Client: I have a 68-residue minibinder to improve. The target is a response regulatory domain-containing protein from Acidobacteriota, possibly one domain of a longer chain.
Target sequence: MKPLNVVIAQRECKTAETLARDLQNHFKMIAVARDLEEMRRTVPKHRADVAIIDLEAASLIEVDQLRREYPELTIVCTHRLADEGMWQAALSSGAQDCCHPSDVRSIVLAASRTQVMSRTTAA
Starting binder: SSEYLRRMYERLMRQFEILQREFNEFQRRNPGDDSEEAREIAEWFIERLNRLRERMISLLELMRRLAQ

Modelled complex:
């Protein structure tokens, strides 16, 4: 698995802290932003590969804007009610997935989906 | 409006094409890899592609009904 720099923006501080703790052993670096404005500064500062954005903290318009600004940034959205409609809307805005914030496995898969999975040297 | 729905459909088509290309690339980079990790990632791609397809079909049906 390739080391990735991650920035998290969640509406509630406790959710952000819990998510950062749960992701700690999966990623090289995790930074927490209080809101989307701070995230925009944090992305270039830490050379972020992934942004995990709570849709209760940011609108889908703001997600679309961030995706346009950083085309190489992987965006994973979170929401407590990550239903089918919200999922489709998030993808339409440029996110790679929309997951419940406690669904660590889905978040990790979405964030690292493009990694080369070969663990042995190819000839 | 009809124009809004068409733009939504086009965005979903674009996302489907992107995800399909990423899945094709994953398969190309990992030929014959049947590890649990590779299967999990493949299933992740397949599930998302199917959900996009279903969403696009539902949107087309809505546009058809509104045209009547």
């Amino acid at each position: 698995m390739k080391p990735l720099n991650v920035v998290i923006a969640q509406r509630e501080c406790k959710t952000a802290e819990t998510l950062a703790r749960d992701l700690q052993n999966h990623f090289k670096m995790i930074a927490v932003a209080r809101d989307l404005e701070e995230m925009r500064r944090t992305v270039p500062k830490h050379r972020a590969d992934v942004a995990i954005i709570d849709l209760e903290a940011a609108s889908l318009i703001e997600v679309d804007q961030l995706r346009r600004e950083y085309p190489e940034l992987t965006i994973v959205c979170t929401h407590r009610l990550a239903d089918e409609g919200m999922w489709q809307a998030a993808l339409s805005s440029g996110a790679q997935d929309c997951c419940h914030p406690s669904d660590v496995r889905s978040i990790v898969l979405a964030a690292s989906r493009t990694q080369v999975m070969s663990r042995t040297t190819a000839a | 409006s009809s124009e809004y729905l068409r733009r939504m459909y086009e965005r979903l088509m674009r996302q489907f094409e992107i995800l399909q290309r990423e899945f094709n690339e994953f398969q190309r980079r990992n030929p014959g890899d049947d590890s649990e990790e590779a299967r999990e990632i493949a299933e992740w791609f397949i599930e998302r592609l199917n959900r996009l397809r279903e969403r696009m079909i539902s949107l087309l049906e809505l546009m058809r009904r509104l045209a009547q």
How does the starting design sit on the target?

Consultant: It is built around two helices joined by a loop, but the model can't place it reliably, so no starting contact deserves trust. Everything we discuss, structures and binding outcomes alike, is a computational estimate from predicted interfaces; nothing has been measured. Each trial is compared with the parent, the best design so far, and its mutations carry forward only if it is predicted to beat that parent.

Client: The first trial is R11D, in helix 1. With no reliable pose, I can't say what Arg11 touches. Quick sanity check on R11D: gain, loss, or wash?

Consultant: Gain, by a plain predicted margin, so Asp11 is carried forward. The pose now becomes readable, and Asp11 hydrogen-bonds to the target's Ser92. A short acidic side chain probably suits that small polar partner better than a long, positively charged one.

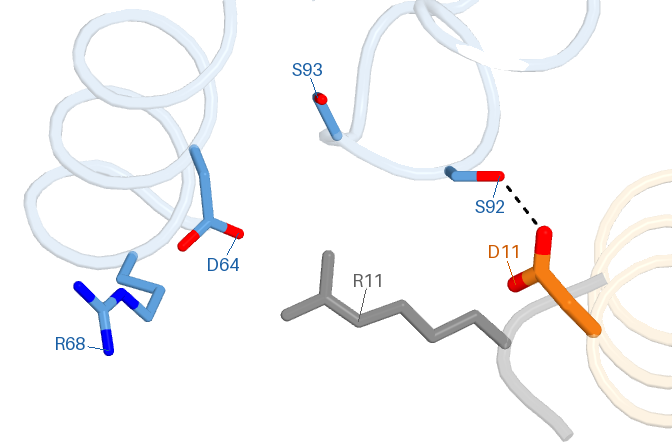
Close-up of R11D, with the old side chain gray, the new one orange, and the target's Asp64, Arg68, Ser92 and Ser93 blue. These views use one predicted model apiece and draw its polar contacts as dashes; only those that persist from model to model count as bonds in the text.

Client: Next, R48L/R51M in helix 2. In the parent, Arg48 forms a salt bridge with the target's Asp97, while Arg51 forms one with Glu84 and lies against Trp87. With respect to the target, does the R48L/R51M variant of the binder bind more tightly than the parent?

Consultant: No; predicted binding is far weaker, and the parent stays. The variant has no dependable pose, so its new contacts can't be read. The likely problem is that two positive charges facing target acids are replaced by neutral side chains, though the trial can't divide the blame between them.

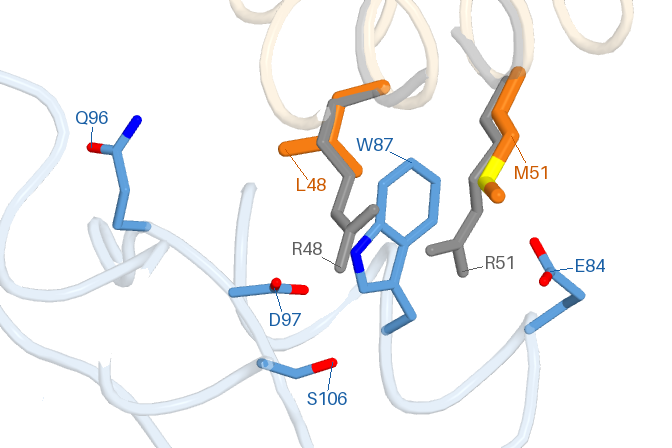
Close-up of R48L/R51M, the variant laid onto the earlier design's pose, with the target's Glu84, Trp87, Gln96, Asp97 and Ser106.

Client: Now a single mutation, I41M. Ile41 is in helix 2 and packs against the target's Arg113. Should I expect I41M to leave binding to the target intact, or change it?

Consultant: Change it, for the worse, and by a large predicted margin. The parent is kept. The variant's placement can't be trusted, so there is no new Met41 contact to report. Since both side chains are nonpolar and similar in bulk, simple chemistry doesn't explain so large a drop.

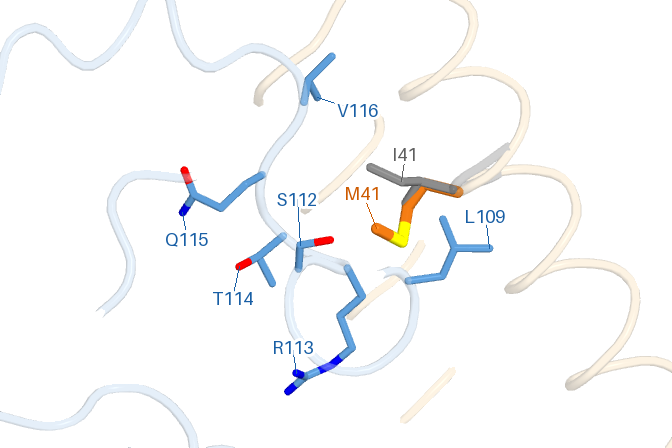
Close-up of I41M, the variant laid onto the earlier design's pose, with the target's Leu109, Ser112, Arg113, Thr114, Gln115 and Val116.

Client: Then Q15E/N30D/R51E. Gln15, in helix 1, packs on the target's Leu91 and its side chain hydrogen-bonds to that residue's backbone. Asn30, in the loop, rests on Val116. Arg51 has its salt bridge with Glu84 and its packing on Trp87. Good or bad for binding: Q15E/N30D/R51E?

Consultant: Bad; the predicted loss is large, and none of the three is kept. No reliable pose survives. The likeliest contributor is R51E, which would set one acid near another, the target's Glu84, but the three mutations are not separated.

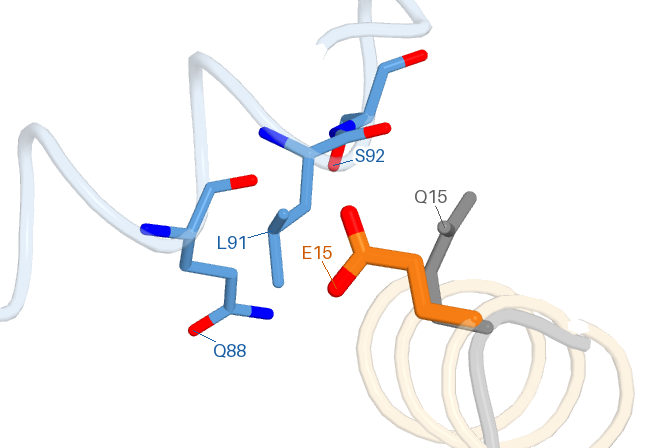
Close-up of Q15E, the variant laid onto the earlier design's pose, with the target's Gln88, Leu91 and Ser92.

Client: The fifth trial is D33L/R48Y. Asp33, in the loop, makes only slight contact with the target's Val116 and Met117. Arg48 holds its salt bridge with Asp97. Assume D33L/R48Y were introduced. Is binding to the target predicted to drop?

Consultant: No, it's predicted to stay about level, and with no gain the parent remains. The binder adopts a different pose: Tyr48 packs on the target's Leu109 and Arg113 and hydrogen-bonds to Arg113, while Leu33 has no lasting contact. Tyrosine's ring and hydroxyl may make up for the lost charge pairing, but only in this altered pose.

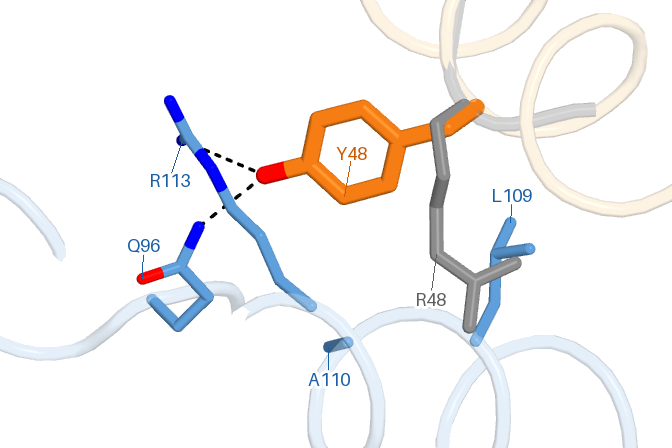
Close-up of R48Y, the old binder laid onto the new pose, with the target's Gln96, Leu109, Ala110 and Arg113.

Client: Next is M8I/Q15A, both in helix 1. Met8 just grazes the target's Gln88. Gln15 packs on Leu91 and hydrogen-bonds to its backbone. If M8I/Q15A were made, would binding to the target suffer?

Consultant: Yes, binding would suffer, by a plain predicted margin, so the parent stands. Ile8 does pack on Gln88, but Ala15 loses its hold on Leu91. Elsewhere, the binder's Asp11 loses its hydrogen bond to Ser92, though Leu52 gains packing on Leu91. Alanine is probably too small and nonpolar to replace glutamine here, but the pair was tested together.

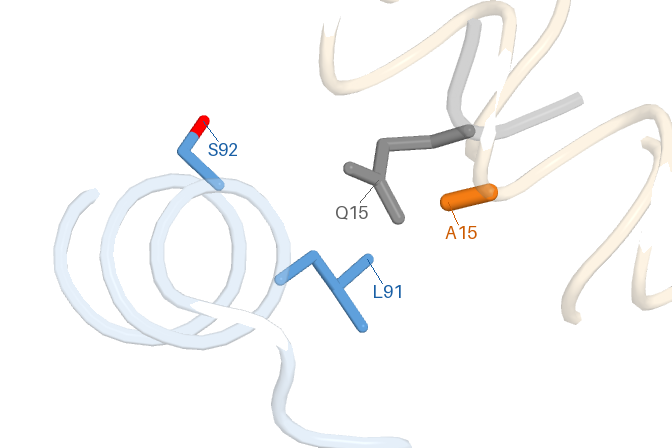
Close-up of Q15A, with the target's Leu91 and Ser92.

Client: On to E22R/D33Q. Glu22, in helix 1, forms a salt bridge with the target's Arg113, and Asp33 still makes only slight contact with Val116 and Met117. Quick sanity check on E22R/D33Q: gain, loss, or wash?

Consultant: Loss, and a large one by prediction; neither mutation is kept. The pose is no longer dependable. E22R would turn an attractive pairing with Arg113 into a meeting of two positive charges, which is a plausible cause. D33Q can't be cleared, because it was never tried alone.

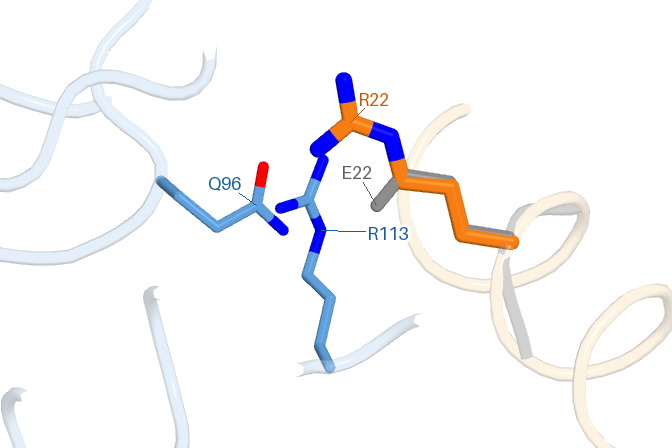
Close-up of E22R, the variant laid onto the earlier design's pose, with the target's Gln96 and Arg113.

Client: Now L12A/W44Y/L62R. Leu12, in helix 1, packs on the target's Gln88. Trp44, in helix 2, hydrogen-bonds to Asp97 and packs on Asp97, Leu109, Ala110 and Arg113. Leu62, also in helix 2, has no steady contact. With respect to the target, does the L12A/W44Y/L62R variant of the binder bind more tightly than the parent?

Consultant: Yes, it is predicted to bind far more tightly, and all three mutations are carried forward. Tyr44 keeps the hydrogen bond to Asp97 and the packing on Leu109, Ala110 and Arg113, and adds Ser106. Ala12 now only grazes Gln88, and Arg62 still touches nothing steadily. The pose shifts too: Met8 packs on Gln88 and hydrogen-bonds to it through its backbone, and Arg48 gains a hydrogen bond to Ser106. A smaller aromatic residue may fit this patch better, but no single mutation can claim the gain.

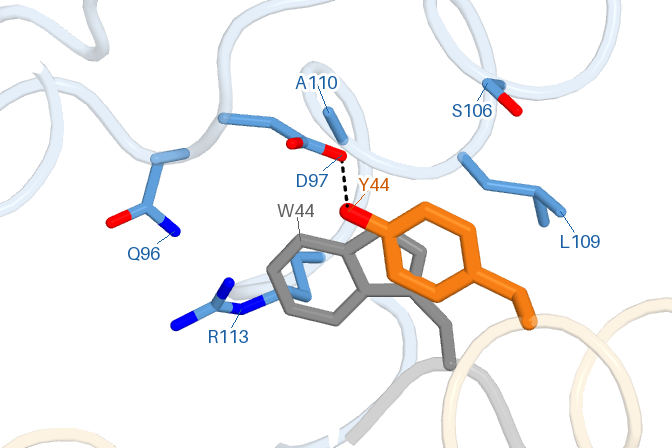
Close-up of W44Y, with the target's Gln96, Asp97, Ser106, Leu109, Ala110 and Arg113.

Client: From that new parent, R51Q alone. Arg51 still pairs with the target's Glu84 and packs on Trp87. Should I expect R51Q to leave binding to the target intact, or change it?

Consultant: Leave it roughly intact, according to the prediction; the parent keeps Arg51. Gln51 loses the salt bridge but still packs on Trp87. Other contacts shift: the binder's Glu37 pairs with the target's Lys2, while Glu40 loses its salt bridge with Arg105. Glutamine is polar and fairly long, which may be enough to hold the Trp87 side of the contact.

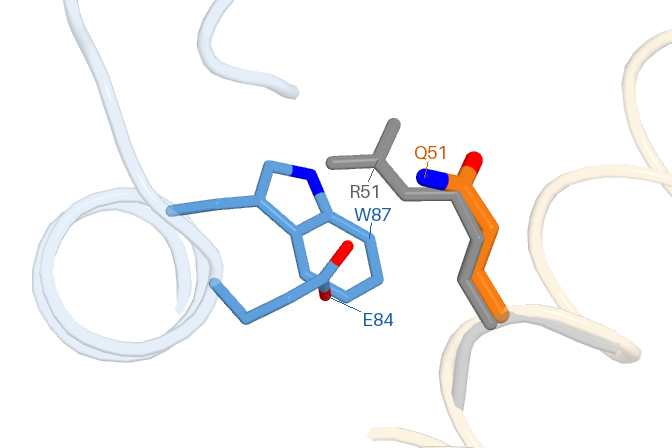
Close-up of R51Q, with the target's Glu84 and Trp87.

Client: Then F26I/L52E. Phe26, in helix 1, packs on the target's Val116. Leu52, in helix 2, packs on Trp87. Good or bad for binding: F26I/L52E?

Consultant: Bad, with a large predicted loss, so the parent is unchanged. No trustworthy pose remains. L52E would put a charged side chain where a nonpolar one meets the aromatic Trp87, a likely source of trouble. F26I also gives up an aromatic ring, and the two effects can't be told apart.

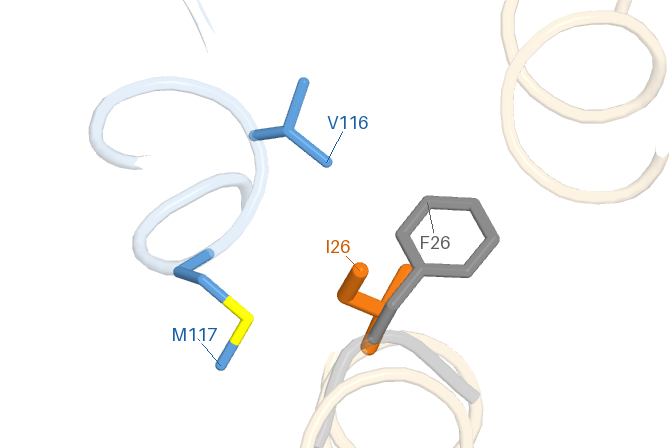
Close-up of F26I, with the target's Val116 and Met117.

Client: Next, D11L/R29N/Y44N. Asp11 now hydrogen-bonds to the target's Gln88 and Ser92. Arg29, in helix 1, packs on Thr120. Tyr44 has its hydrogen bond to Asp97 and its packing on Ser106, Leu109, Ala110 and Arg113. Assume D11L/R29N/Y44N were introduced. Is binding to the target predicted to drop?

Consultant: Yes, predicted to drop, and far. All three are discarded, and the variant has no pose worth reading. Leucine can't make aspartate's side-chain hydrogen bonds, and asparagine has no ring to pack as tyrosine does. Either loss could matter, but the trial doesn't rank them.

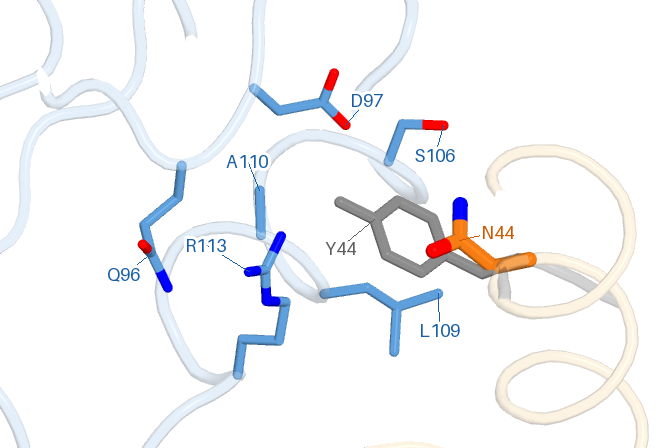
Close-up of Y44N, the variant laid onto the earlier design's pose, with the target's Gln96, Asp97, Ser106, Leu109, Ala110 and Arg113.

Client: A single mutation again: E40A. Glu40, in helix 2, packs on the target's Arg105 and forms a salt bridge with it. If E40A were made, would binding to the target suffer?

Consultant: No, it would hold about steady in the prediction, though with no gain Glu40 stays in the parent. Ala40 only grazes Arg105 and Leu109. The binder's Glu25 picks up packing on Met117. The salt bridge to Arg105 therefore seems to add little that the rest of the interface can't supply.

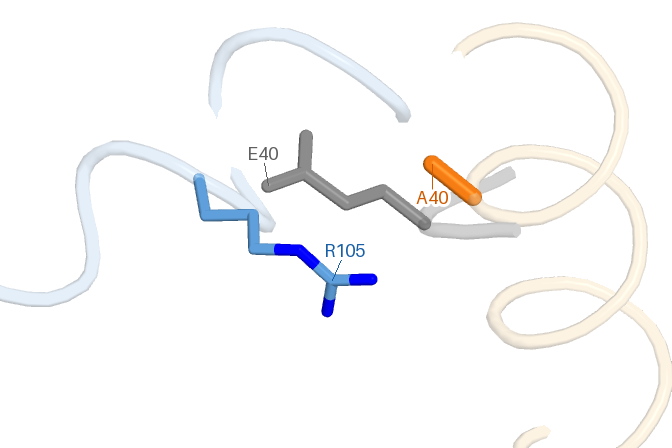
Close-up of E40A, with the target's Arg105.

Client: Now F26M/R48H/L52I. Phe26 packs on the target's Val116, Arg48 has its salt bridge with Asp97 and hydrogen bond to Ser106, and Leu52 packs on Trp87. Quick sanity check on F26M/R48H/L52I: gain, loss, or wash?

Consultant: Loss, a large one by prediction, and the parent holds. Met26 moves to Met117, His48 packs on Trp87 and keeps only a hydrogen bond to Asp97, and Ile52 still reaches Trp87. The pose shifts, and Met8 loses both of its contacts with Gln88. Histidine's weaker positive character may contribute, but three mutations are entangled here.

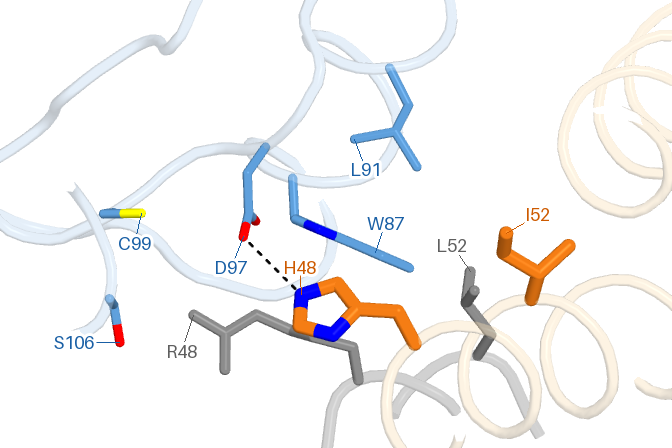
Close-up of R48H/L52I, with the target's Trp87, Leu91, Asp97, Cys99 and Ser106.

Client: Next, M8E by itself. Met8 packs on the target's Gln88 and hydrogen-bonds to it through its backbone. With respect to the target, does the M8E variant of the binder bind more tightly than the parent?

Consultant: No; predicted binding is far weaker, so Met8 stays. Glu8 loses both links to Gln88 and only skims Ser92. Nearby, Arg48 also loses its hydrogen bond to Ser106. As a single mutation, this pins the loss on position 8, where a charged side chain seems a poor substitute for a nonpolar one.

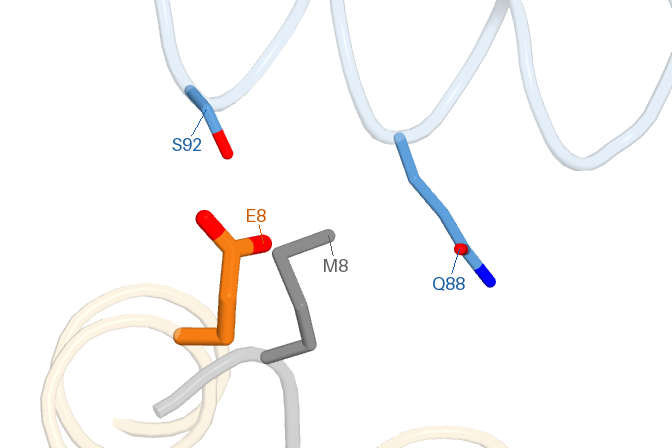
Close-up of M8E, with the target's Gln88 and Ser92.

Client: Then M8F/R29F/Y44F. Met8 has its two contacts with the target's Gln88, Arg29 packs on Thr120, and Tyr44 combines its hydrogen bond to Asp97 with packing on Ser106, Leu109, Ala110 and Arg113. Should I expect M8F/R29F/Y44F to leave binding to the target intact, or change it?

Consultant: Change it, for the worse, by a plain predicted margin; the parent is kept. Phe8 retains only the backbone hydrogen bond to Gln88, and Phe29 has no steady contact. Phe44 still packs on Leu109, Ala110 and Arg113 but loses Asp97 and Ser106. Phenylalanine lacks tyrosine's hydroxyl, which probably costs something at position 44, though the other two changes may share in the loss.

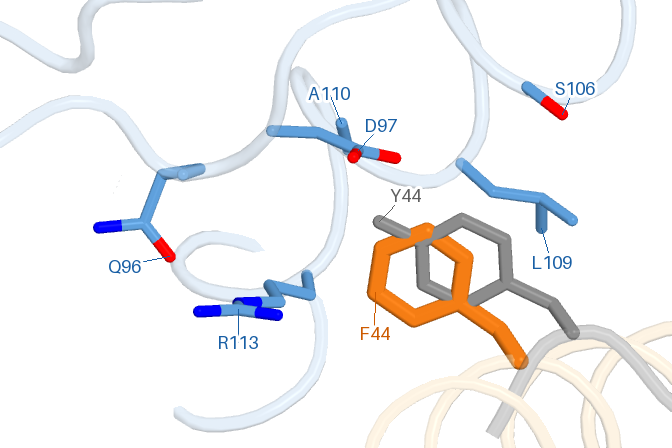
Close-up of Y44F, with the target's Gln96, Asp97, Ser106, Leu109, Ala110 and Arg113.

Client: Now M8N/E40Y/R51F. Met8 contacts the target's Gln88 as before, Glu40 pairs with and packs on Arg105, and Arg51 pairs with Glu84 and packs on Trp87. Good or bad for binding: M8N/E40Y/R51F?

Consultant: Bad, and the predicted loss is large; nothing carries over. Asn8 keeps the backbone hydrogen bond but not the packing. Tyr40 packs on Arg105 and Leu109, and Phe51 on Glu84 and Trp87. Two salt bridges disappear together, which may hurt more than losing either one, but the contacts alone don't settle it.

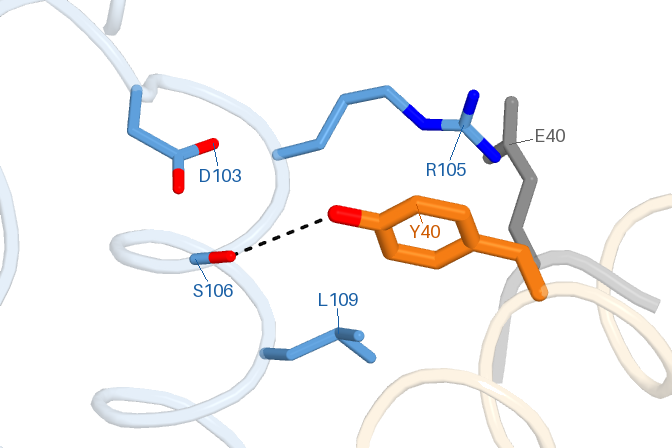
Close-up of E40Y, with the target's Asp103, Arg105, Ser106 and Leu109.

Client: Next, Y44V/L52A. Tyr44 has the same hydrogen bond to the target's Asp97 and the same packing, and Leu52 packs on Trp87. Assume Y44V/L52A were introduced. Is binding to the target predicted to drop?

Consultant: Yes, predicted to drop sharply, and the parent stands. No reliable pose is left. Both replacements are smaller, and valine has neither ring nor hydroxyl, so lost packing and polar contact are likely causes. Which position matters more remains open.

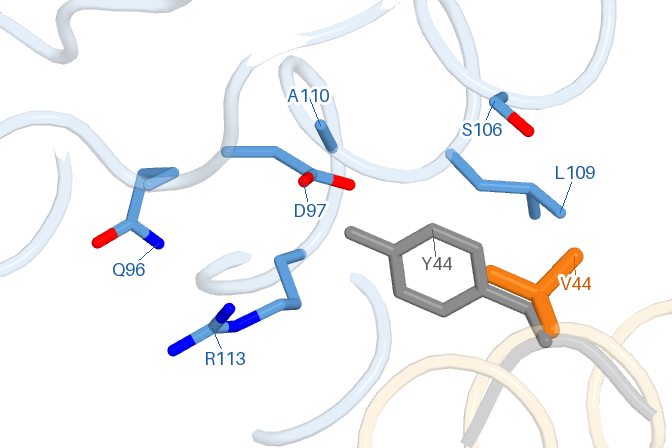
Close-up of Y44V, the variant laid onto the earlier design's pose, with the target's Gln96, Asp97, Ser106, Leu109, Ala110 and Arg113.

Client: Back to position 11, with D11T alone. Asp11 hydrogen-bonds to the target's Gln88 and Ser92. If D11T were made, would binding to the target suffer?

Consultant: Yes, binding would suffer badly, by the prediction, so Asp11 remains. Thr11 packs on Ser92 but makes neither hydrogen bond, and Met8 loses its packing on Gln88. Threonine is polar but uncharged, so the acid itself appears to matter here.

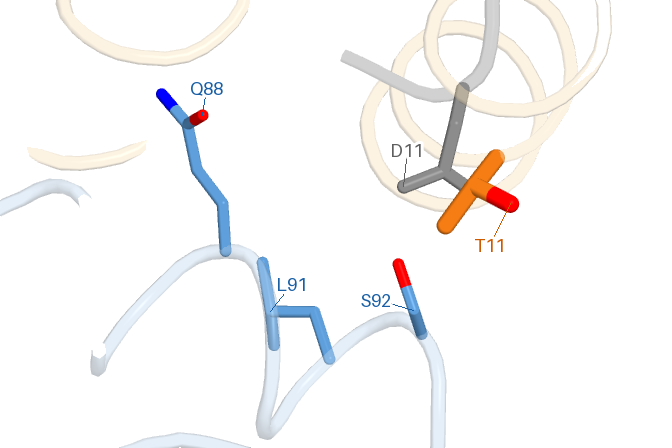
Close-up of D11T, with the target's Gln88, Leu91 and Ser92.

Client: Now E25Q/I41M. Glu25, in helix 1, barely reaches the target's Met117. Ile41 packs on Val116 in this parent. Quick sanity check on E25Q/I41M: gain, loss, or wash?

Consultant: Gain, by a plain predicted margin, and both mutations are carried forward. Met41 packs on the target's Leu109, Ser112 and Arg113, while Gln25 has no steady contact. Met41's flexible side chain may suit this patch, but I41M alone was predicted to be much worse in an earlier parent. The benefit may depend on the changed background, on E25Q, or on both.

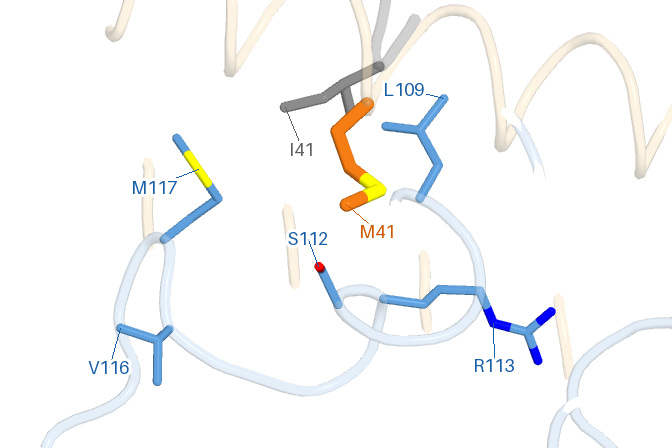
Close-up of I41M, with the target's Leu109, Ser112, Arg113, Val116 and Met117.

Client: Which design finishes as the overall best?

Consultant: This last one, carrying R11D/L12A/E25Q/I41M/W44Y/L62R. It is predicted to bind far better than the start, with a confidently modelled interface.
Final binder: SSEYLRRMYEDAMRQFEILQREFNQFQRRNPGDDSEEAREMAEYFIERLNRLRERMISLLERMRRLAQ

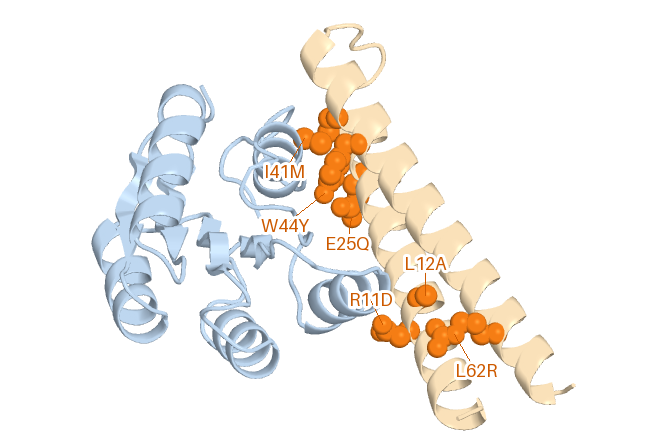
The whole final complex, with the target pale blue, the binder pale orange, and the side chains that differ from the start as orange spheres.

Client: So what does this target want from a binder?

Consultant: The predictions favor two helices set against the target's helical stretches around Glu84 to Ser92 and Arg105 to Arg113. In helix 1, the clearest need is an acid at position 11 for Gln88 and Ser92: gaining Asp11 helped, and swapping it for threonine hurt badly. Position 8 favors methionine against Gln88, and glutamate alone was costly there. Gln15 against Leu91 and Glu22 opposite Arg113 also look worth keeping, though their replacements were tested only in combinations.

In helix 2, position 44 favors tyrosine, an aromatic side chain that also hydrogen-bonds to Asp97. Asparagine, phenylalanine and valine all appeared in losing combinations. Leu52 gives Trp87 a nonpolar partner, and no substitute tried there came through well. Met41 works in the final background, but not as a general rule.

The charged positions are more forgiving. Arg48 suits Asp97 and Ser106, yet a variant with tyrosine there held level. Arg51 suits Glu84 and Trp87, but glutamine alone was tolerated, as was alanine in place of Glu40. What the predictions advise against is putting an acid near Glu84, a positive charge opposite Arg113, or a charged side chain against Trp87, though each of those warnings rests on mutations tested together.